Mutating a minibinder against a Bacteroidales nucleotidyltransferase domain protein

The target is a LicD/FKTN/FKRP nucleotidyltransferase domain-containing protein from Bacteroidales, possibly one domain of it: MDIPQIKDKNRISLEETREMQRIILGILEAIDKVCRKHNLQYFMIAGTMLGAVRHHGFIPWDDDADVALPRHDYEVLLAHANEWLPEEYELVDYEKDSHYPYQFARIQDKRTTYILRRSFNFLGGIPVDVFPIDGMTENQLARKYHYMRYNFVNKLLYYSQRDPYKHGKGISCLFYKTLQKILSPQKIHRVLTKIQSEYSYSDSKLAADHDNRPERGILPKEVYGTPTPIMFEGVELMGVAQPDAYLSYCYGNYMEMPKEIPPQNFRYMDMKSPYKDYKGSVSMKKQ

The starting minibinder has 91 residues: MRKPSPKARLLLALFLKQMEKMAKIMKKKMRRRRRGDDDDDDDDDDDDLEDLEDMLEFMNFFKKFNFSDLSEEDLEALFSLDEVLEFVAAF

Backbone model:
Amino acid sequence: MDIPQIKDKNRISLEETREMQRIILGILEAIDKVCRKHNLQYFMIAGTMLGAVRHHGFIPWDDDADVALPRHDYEVLLAHANEWLPEEYELVDYEKDSHYPYQFARIQDKRTTYILRRSFNFLGGIPVDVFPIDGMTENQLARKYHYMRYNFVNKLLYYSQRDPYKHGKGISCLFYKTLQKILSPQKIHRVLTKIQSEYSYSDSKLAADHDNRPERGILPKEVYGTPTPIMFEGVELMGVAQPDAYLSYCYGNYMEMPKEIPPQNFRYMDMKSPYKDYKGSVSMKKQ
Amino acid sequence: MRKPSPKARLLLALFLKQMEKMAKIMKKKMRRRRRGDDDDDDDDDDDDLEDLEDMLEFMNFFKKFNFSDLSEEDLEALFSLDEVLEFVAAF
């Protein structure tokens, strides 16, 4: 297989990437076991689903994995994952850690250290991203109104988490520090969840992934369908019912290899050291 | 859809007014620097311009929102009166 041009000098080697992928696979297997045991529906999505179809496993340079669950199953997993998962793994979300920046959850390996490429004050382990899937209305005007509200509040979340030191200690630093005293990311996350959940997955013909633009994130619910077994790295995991339709919505001509690979999603990673032992700075400006 | 409370409307109006004052002050500082500028290509000038543009982007984003689109409960969850008044007093 031809690997696209690699431009990032600080990228870990493909051998190290492969070791990281084995850790990620362990998390995926734990998710699968928990979901099967507790009758939760989940799907590999995005680049993970693409990898399953095109590579029968991870895309060679991938440093992440993504799964999604319909909203109800997602909320059940959020509520019980730390009870159900093996002790080496934990679920984190914006309710469980006030420093956690994302609207979606992560299940991470506590035995590792993983620092986000973006400058958030959050420290964790190597993760699998866990997304909700919501229902969506077929009414075009109602949908436009839904996304106007979602996009506004989601951009407000960005400003509530924007690094005050982005341009040094100037006036914007004071402005964003003061602004962030009145904009609580946790409150904004809760409003976003309320907006996202407006249309019931079970009652809708359309499914929505709010982490994508509507053009790619809204698709017929039967494309996800009932979780469908697919081999991934030699193990049976769950994929979407219509992989070709799903991947065509997301990527277009998805069997074509990209010309350039994306930047790696982390700026520091240690597969052998628990994140709770990490002594360095998580903020780029403190470094 | 219920109207936003008078309290929520007042909070947002005060917030926007204070931001406009800050943007005008920063614009005045930028124009004064350019008029009195020597031939120094200081990165500090570029940082100040990016600061102003970043704040203006936020203001423009915030002004575009029709606050009747959110429920009164959601607006009050996002914007506390005491916290907004503290923000206004800080600037």
């Amino acid at each position: 297989m031809d690997i696209p041009q690699i431009k990032d000098k600080n990228r870990i080697s493909l051998e190290e990437t492969r070791e990281m992928q084995r850790i990620i696979l362990g998390i995926l297997e734990a998710i699968d076991k928990v979901c099967r045991k507790h009758n939760l529906q989940y799907f590999m999505i995005a680049g993970t689903m693409l990898g399953a179809v095109r590579h029968h496993g991870f895309i060679p340079w991938d440093d992440d994995a993504d799964v999604a669950l319909p909203r109800h199953d997602y909320e059940v997993l959020l509520a019980h994952a730390n009870e159900w998962l093996p002790e080496e793994y934990e679920l984190v979300d914006y309710e469980k850690d006030s420093h956690y920046p994302y609207q979606f959850a992560r299940i991470q390996d506590k035995r590792t250290t993983y620092i986000l490429r973006r400058s958030f004050n959050f420290l964790g382990g190597i993760p699998v991203d866990v997304f909700p899937i919501d229902g969506m209305t077929e009414n075009q005007l109602a949908r436009k109104y839904h996304y106007m509200r979602y996009n506004f509040v989601n951009k407000l979340l960005y400003y509530s988490q924007r690094d005050p030191y982005k341009h040094g200690k100037g006036i914007s630093c004071l402005f964003y520090k003061t602004l962030q005293k009145i904009l609580s990311p946790q409150k904004i996350h809760r409003v976003l969840t309320k907006i996202q959940s407006e249309y019931s997955y079970s009652d809708s013909k359309l499914a929505a992934d709010h982490d994508n633009r509507p053009e790619r994130g809204i698709l017929p619910k039967e494309v996800y369908g009932t979780p469908t077994p697919i081999m991934f790295e030699g193990v049976e995991l769950m994929g979407v019912a219509q992989p070709d339709a799903y991947l065509s919505y997301c990527y277009g001509n998805y069997m074509e290899m990209p010309k350039e690979i994306p930047p790696q999603n982390f700026r520091y990673m240690d597969m052998k050291s628990p994140y709770k032992d990490y002594k360095g700075s998580v903020s780029m400006k403190k470094q | 859809m219920r109207k936003p409370s008078p309290k929520a409307r007042l909070l947002l109006a005060l917030f926007l007014k204070q931001m406009e004052k800050m943007a005008k002050i920063m614009k005045k500082k930028m124009r004064r620097r350019r008029r009195g500028d020597d031939d120094d290509d200081d990165d500090d000038d570029d940082d100040d311009l990016e600061d102003l543009e970043d704040m203006l982007e936020f203001m423009n984003f915030f002004k575009k929102f029709n606050f009747s689109d959110l429920s009164e409960e959601d607006l009050e969850a996002l914007f506390s009166l005491d916290e907004v008044l503290e923000f206004v007093a800080a600037f």

The site is mostly helical. Target residues Phe152, Leu156, Tyr159, Phe175, Leu179 and Ile182 offer a hydrophobic surface, with basic residues such as Lys155, Arg162 and Lys194 alongside. The binder meets it with four helices and their loops. Below, residues numbered up to 91 are the binder's, and all higher numbers are the target's. Every structure and binding outcome here comes from prediction, not measurement.

We begin with Lys29 to Val, Asp69 to Met and Phe87 to Tyr. Lys29 grazes Ile171, loop residue Asp69 contacts Tyr145, and Phe87 covers Thr178, Leu179 and Ile182. The variant ranks far better and becomes the template, the design on which further mutations are made. Met69 keeps the backbone hydrogen bond to Tyr145 and adds packing against Met148 and Arg149, while Val29 makes no lasting contact and Tyr87 retains only Thr178. Methionine's nonpolar reach is a plausible cause, though it is not isolated.

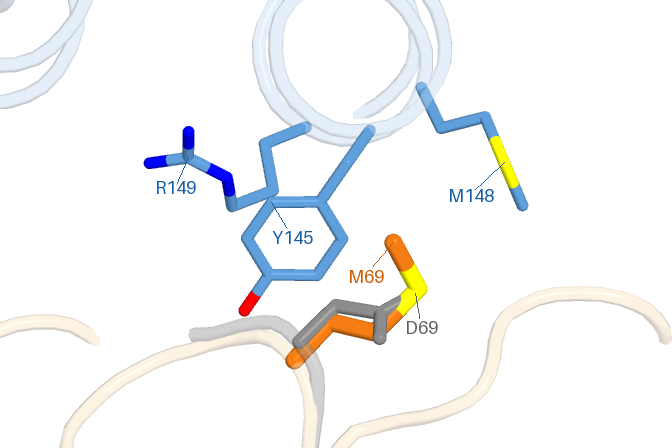
Asp69 to Met beside Tyr145, Met148 and Arg149, with the old side chain gray, the new one orange and target residues blue. Only one of the repeated predictions is pictured each time, with dashes for its possible hydrogen bonds; the description keeps to bonds found in a majority of the models.

Next come Asp47 to Glu and Glu57 to Arg in helix 2, with Ser71 to Ala. Asp47 rests on His167; the others brush Tyr159 and Lys194, respectively. This step is predicted to be deleterious. Glu47 and Ala71 lose their contacts and Arg57 gains none, so losing the His167 contact may contribute.

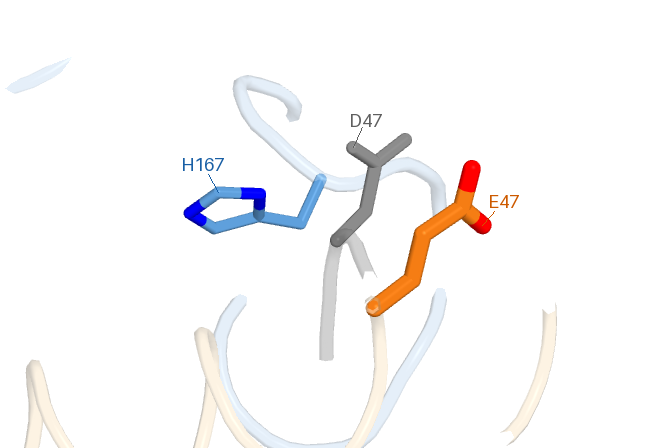
Asp47 to Glu near target His167.

Met26 to Gln, Met69 to Val and Ser71 to Trp alter residues touching Ile171, the Tyr145 patch and, faintly, Lys194. The result ranks far worse. Gln26 still meets Ile171 and Trp71 reaches Arg149 and Glu198, but Val69 loses the backbone hydrogen bond. A branched valine or bulky tryptophan may distort this loop.

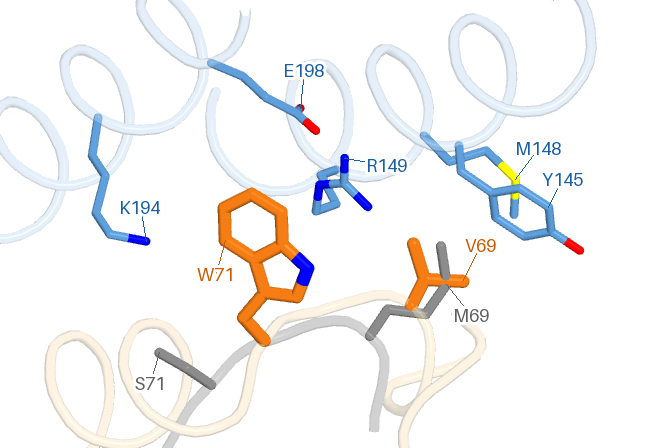
Met69 to Val and Ser71 to Trp among target Tyr145, Arg149 and Glu198.

In helix 2, Phe58 to Tyr accompanies Phe61 to Leu and Phe62 to Leu. Phe58 lies against Tyr159, Phe175 and Leu179, Phe61 against Phe152 and Lys155, and Phe62 has no consistent partner. Together they are predicted to destabilize the complex. The binder shifts, putting Tyr58 on Asn151 and Phe152, Leu61 on Met148 and Leu62 on Phe152. Perhaps Phe58's hydrophobic seat accommodates a hydroxyl poorly.

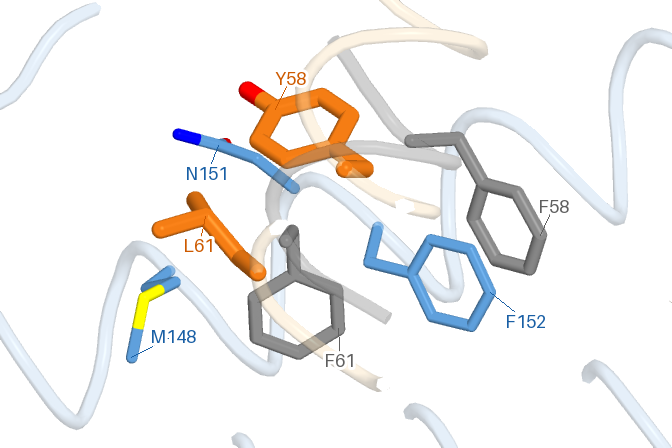
Phe58 to Tyr and Phe61 to Leu near target Met148, Asn151 and Phe152, with the old binder overlaid on the new pose.

Another step combines Phe58 to Met, Phe61 to Gln and Leu78 to Phe. Besides the same two aromatics, it changes a helix 3 leucine nestled among Val153, Leu156, Ile188 and Val191. It ranks far worse, and the binder cannot be placed reliably. Lost aromatic packing or crowding at position 78 could be responsible.

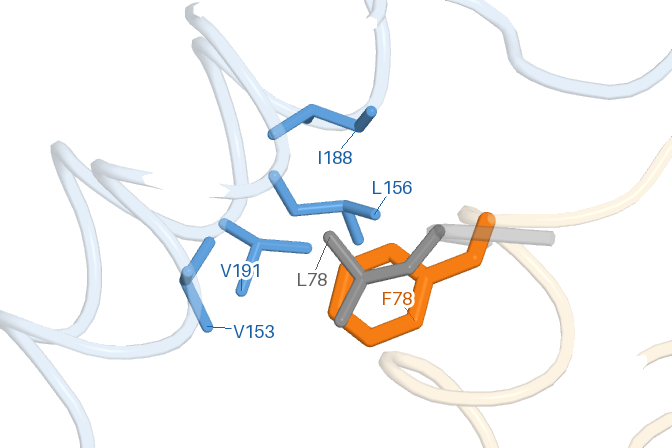
Leu78 to Phe among target Val153, Leu156, Ile188 and Val191.

Phe62 to Ile, Phe65 to Tyr and Glu83 to Asn follow. Phe62 is unengaged, loop residue Phe65 leans on Phe152, and Glu83 in helix 4 touches Lys181 and Ile182. The set ranks worse. Ile62 now meets Phe152, Tyr65 moves to Met148, and Asn83 hydrogen bonds to the Lys181 backbone. These may not repay the displaced ring and the loss of binder Asp54's salt bridge to Arg162.

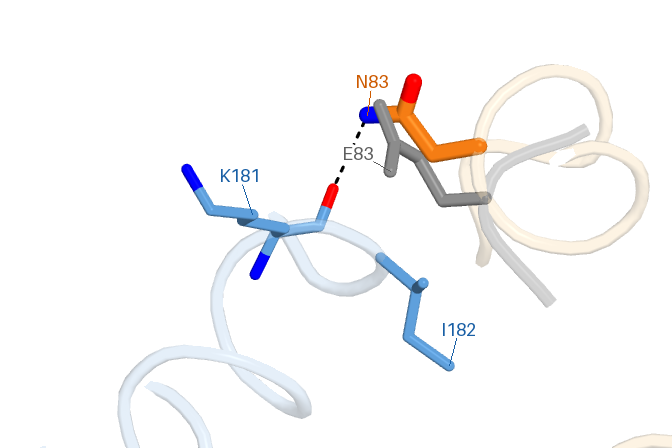
Glu83 to Asn beside target Lys181 and Ile182.

Phe61 to Leu, Glu73 to Arg and Leu78 to Ser affect the contact with Phe152 and Lys155, a glancing touch on Lys194, and the leucine's pocket. They are predicted to be strongly deleterious, leaving no dependable pose. Serine probably underfills the pocket, and arginine may repel Lys194.

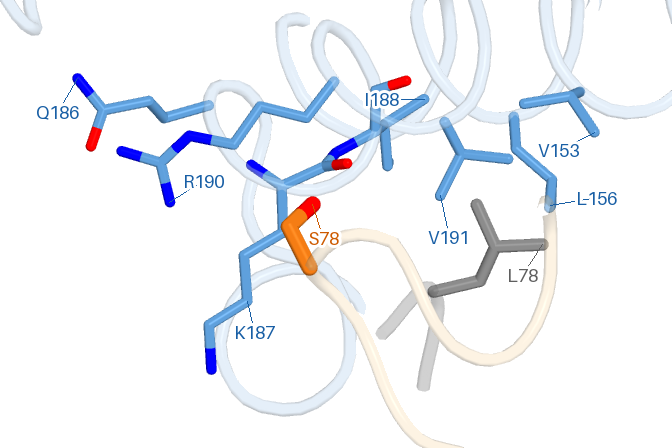
Leu78 to Ser, overlaid on the earlier pose, near target Val153, Leu156, Ile188 and Val191.

Met22 to Phe changes a helix 1 residue that only skims Phe175. The mutation is predicted to be neutral. The ring settles on Ile171, suggesting room for bulk but little reward, and the template keeps Met22.

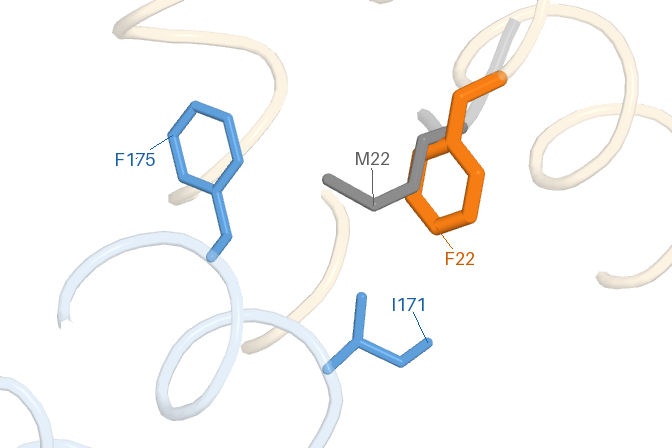
Met22 to Phe with target Ile171 and Phe175.

Asp47 to Thr, Phe62 to Ile and Leu70 to Asp come together. Asp47 touches His167, Phe62 is free of the target, and loop residue Leu70 contacts Arg149, Phe152 and Val153. The variant ranks far worse, with no trustworthy placement. A carboxylate against Phe152 and Val153 is a likely liability.

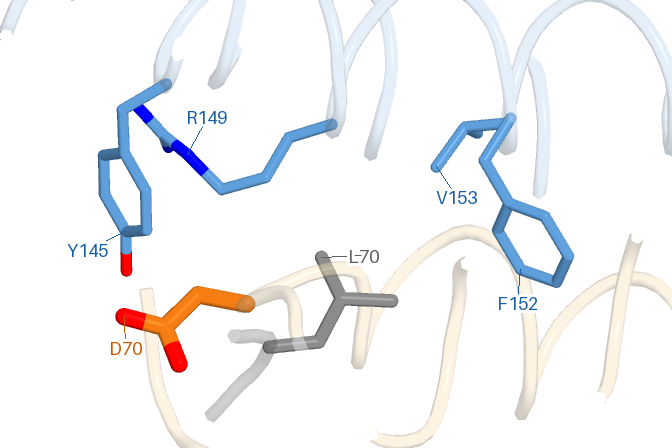
Leu70 to Asp, overlaid on the earlier pose, near target Arg149, Phe152 and Val153.

Phe65 to Val, alone, replaces a ring lying on Phe152. It is predicted to destabilize the complex greatly. No reliable pose emerges, suggesting that the ring helps seat this loop.

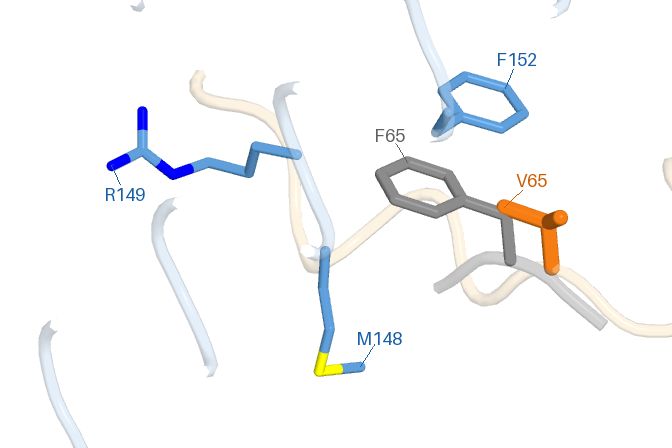
Phe65 to Val near target Met148, Arg149 and Phe152.

Phe65 to Asn puts an amide at the same Phe152 contact. This ranks worse than the template. Asn65 finds no stable partner, the binder shifts, and its Asp51 leaves His167 and Ser172. Apparently neither small side chain can stand in for the ring.

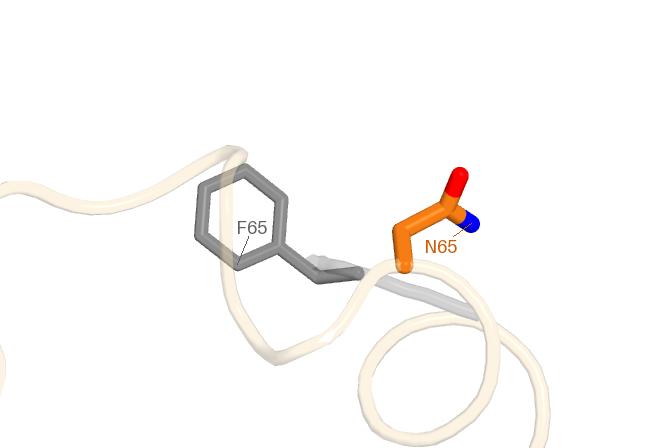
Phe65 to Asn, with the old binder overlaid on the new pose.

Asp47 to Gln, Phe67 to Leu and Leu78 to Tyr change residues on His167, on Phe152 and in the Val153 pocket, respectively. The prediction is strongly deleterious, and the pose is uncertain. Every Leu78 replacement has fared this way, consistent with a leucine-sized pocket, although each came with other mutations.

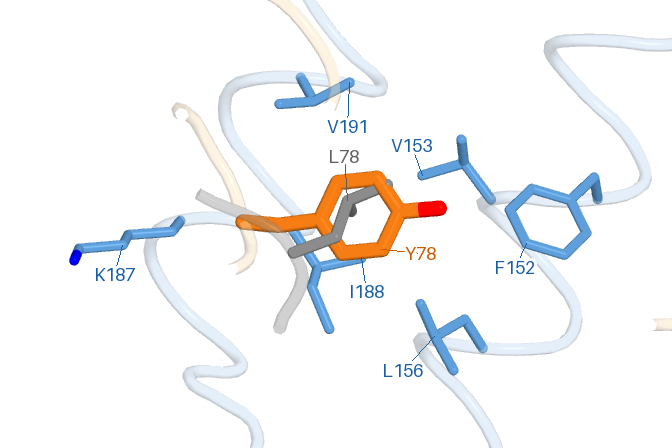
Leu78 to Tyr among target Val153, Leu156, Ile188 and Val191.

Ser80 to Asn alters a loop residue that touches Ile182 and shares a backbone-to-backbone hydrogen bond with it. The mutation is predicted to be beneficial and joins the template. Asn80 keeps both contacts, while binder Asp51 and Asp54 gain hydrogen bonds to the Ile171 backbone and Tyr176. Local contacts do not explain the gain; the effect may be indirect.

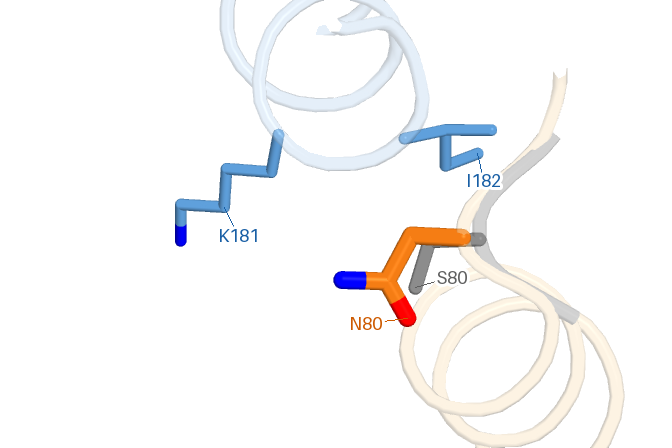
Ser80 to Asn beside target Lys181 and Ile182.

Phe61 to Glu replaces a ring that now spans Phe152, Lys155, Leu156 and Tyr159. It ranks about the same, so the template is unchanged. Glu61 touches only Lys155, where favorable charge may offset the lost packing.

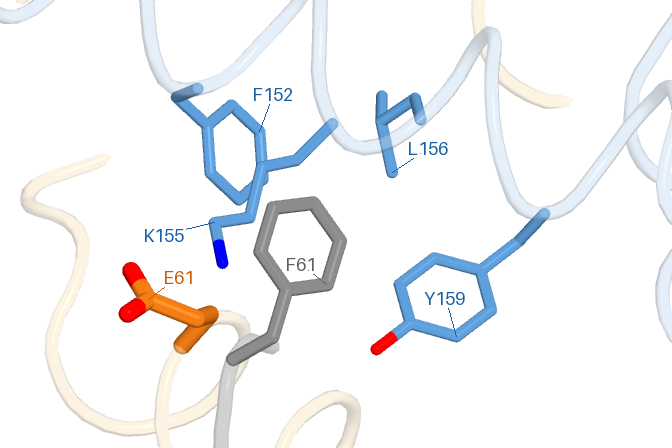
Phe61 to Glu with target Phe152, Lys155, Leu156 and Tyr159.

Phe58 to Leu, Phe65 to Tyr and Glu83 to Ile revisit the seat around Phe175, the Phe152 contact, and the contact with Lys181 and Ile182. This step ranks far worse. Tyr65 and Ile83 keep those partners, but Leu58 no longer reaches Leu179, and binder Phe61 loses Leu156 and Tyr159. Leucine may be too short to hold helix 2 snugly.

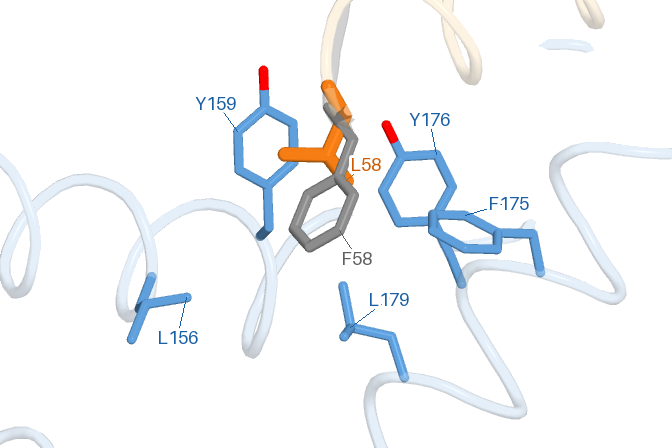
Phe58 to Leu among target Tyr159, Phe175 and Leu179.

Met26 to Tyr, Phe61 to Arg and Glu83 to Asp involve residues on Ile171, around Lys155, and on Lys181 and Ile182. They are predicted to destabilize the complex severely. Tyr26 stays on Ile171, Asp83 hardly reaches its partners, and Arg61 sits beside Lys155. Since glutamate is tolerated at 61, charge repulsion is a reasonable suspect.

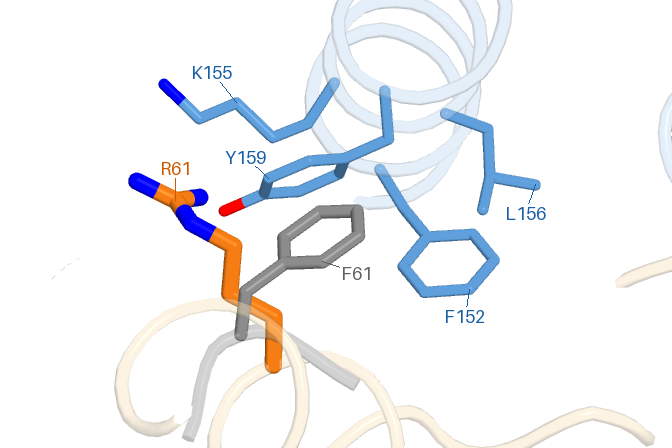
Phe61 to Arg with target Phe152, Lys155, Leu156 and Tyr159.

Ile25 to Met and Met59 to Ile, at positions without persistent target contact, are combined with Phe61 to Glu at the Lys155 patch. The combination is predicted to stabilize the complex, and all three are kept. Met25 reaches Ile171, Ile59 stays unengaged, and Glu61 forms a salt bridge with Lys155. Binder Phe15 and Met19 also gain packing on Thr178. Glu61 alone is neutral, so one or both companions probably matter, perhaps by seating helix 1 more closely.

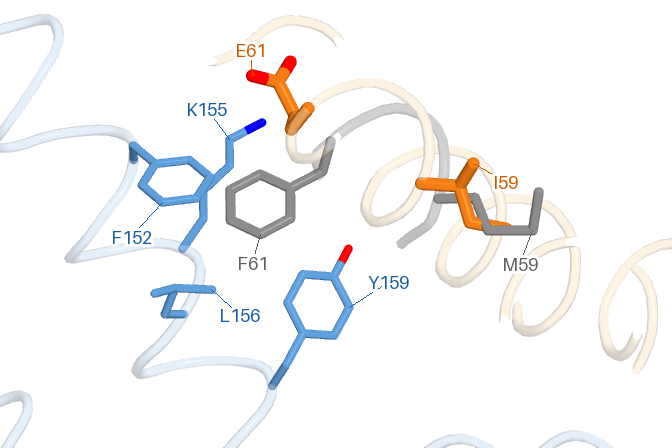
Phe61 to Glu and Met59 to Ile with target Phe152, Lys155, Leu156 and Tyr159.

This design is the overall best and ranks far better than the start, carrying Met25, Val29, Ile59, Glu61, Met69, Asn80 and Tyr87: MRKPSPKARLLLALFLKQMEKMAKMMKKVMRRRRRGDDDDDDDDDDDDLEDLEDMLEFINEFKKFNFSMLSEEDLEALFNLDEVLEYVAAF

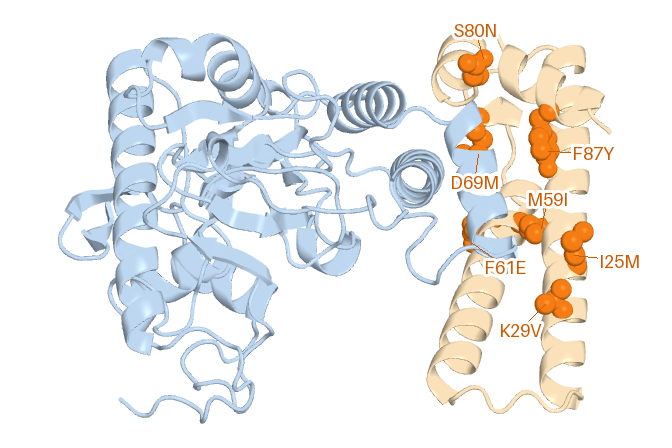
The final complex, with the target pale blue, the binder pale orange and side chains that differ from the start as orange spheres.

The predictions favor a well-fitted hydrophobic center: binder Phe65 on Phe152, Phe58 against Tyr159, Phe175 and Leu179, and Leu78 among Val153, Leu156, Ile188 and Val191. Of these, only Phe65 is tested by single mutations. They also favor designs with flexible nonpolar side chains around that center, with Met69 by Tyr145 and the helix 1 methionines along Ile171 to Leu179, as well as Asn80 beside Ile182. Acidic residues suit the basic rim, where binder Glu50, Asp51, Glu61 and Asp74 pair with Lys166, Arg162, Lys155 and Lys194, respectively.

The predictions argue against small side chains at binder position 65. More tentatively, because the mutations came in groups, they disfavor replacing Phe58, putting serine or an aromatic at 78, placing aspartate at 70, and facing the target's lysines with positive charge.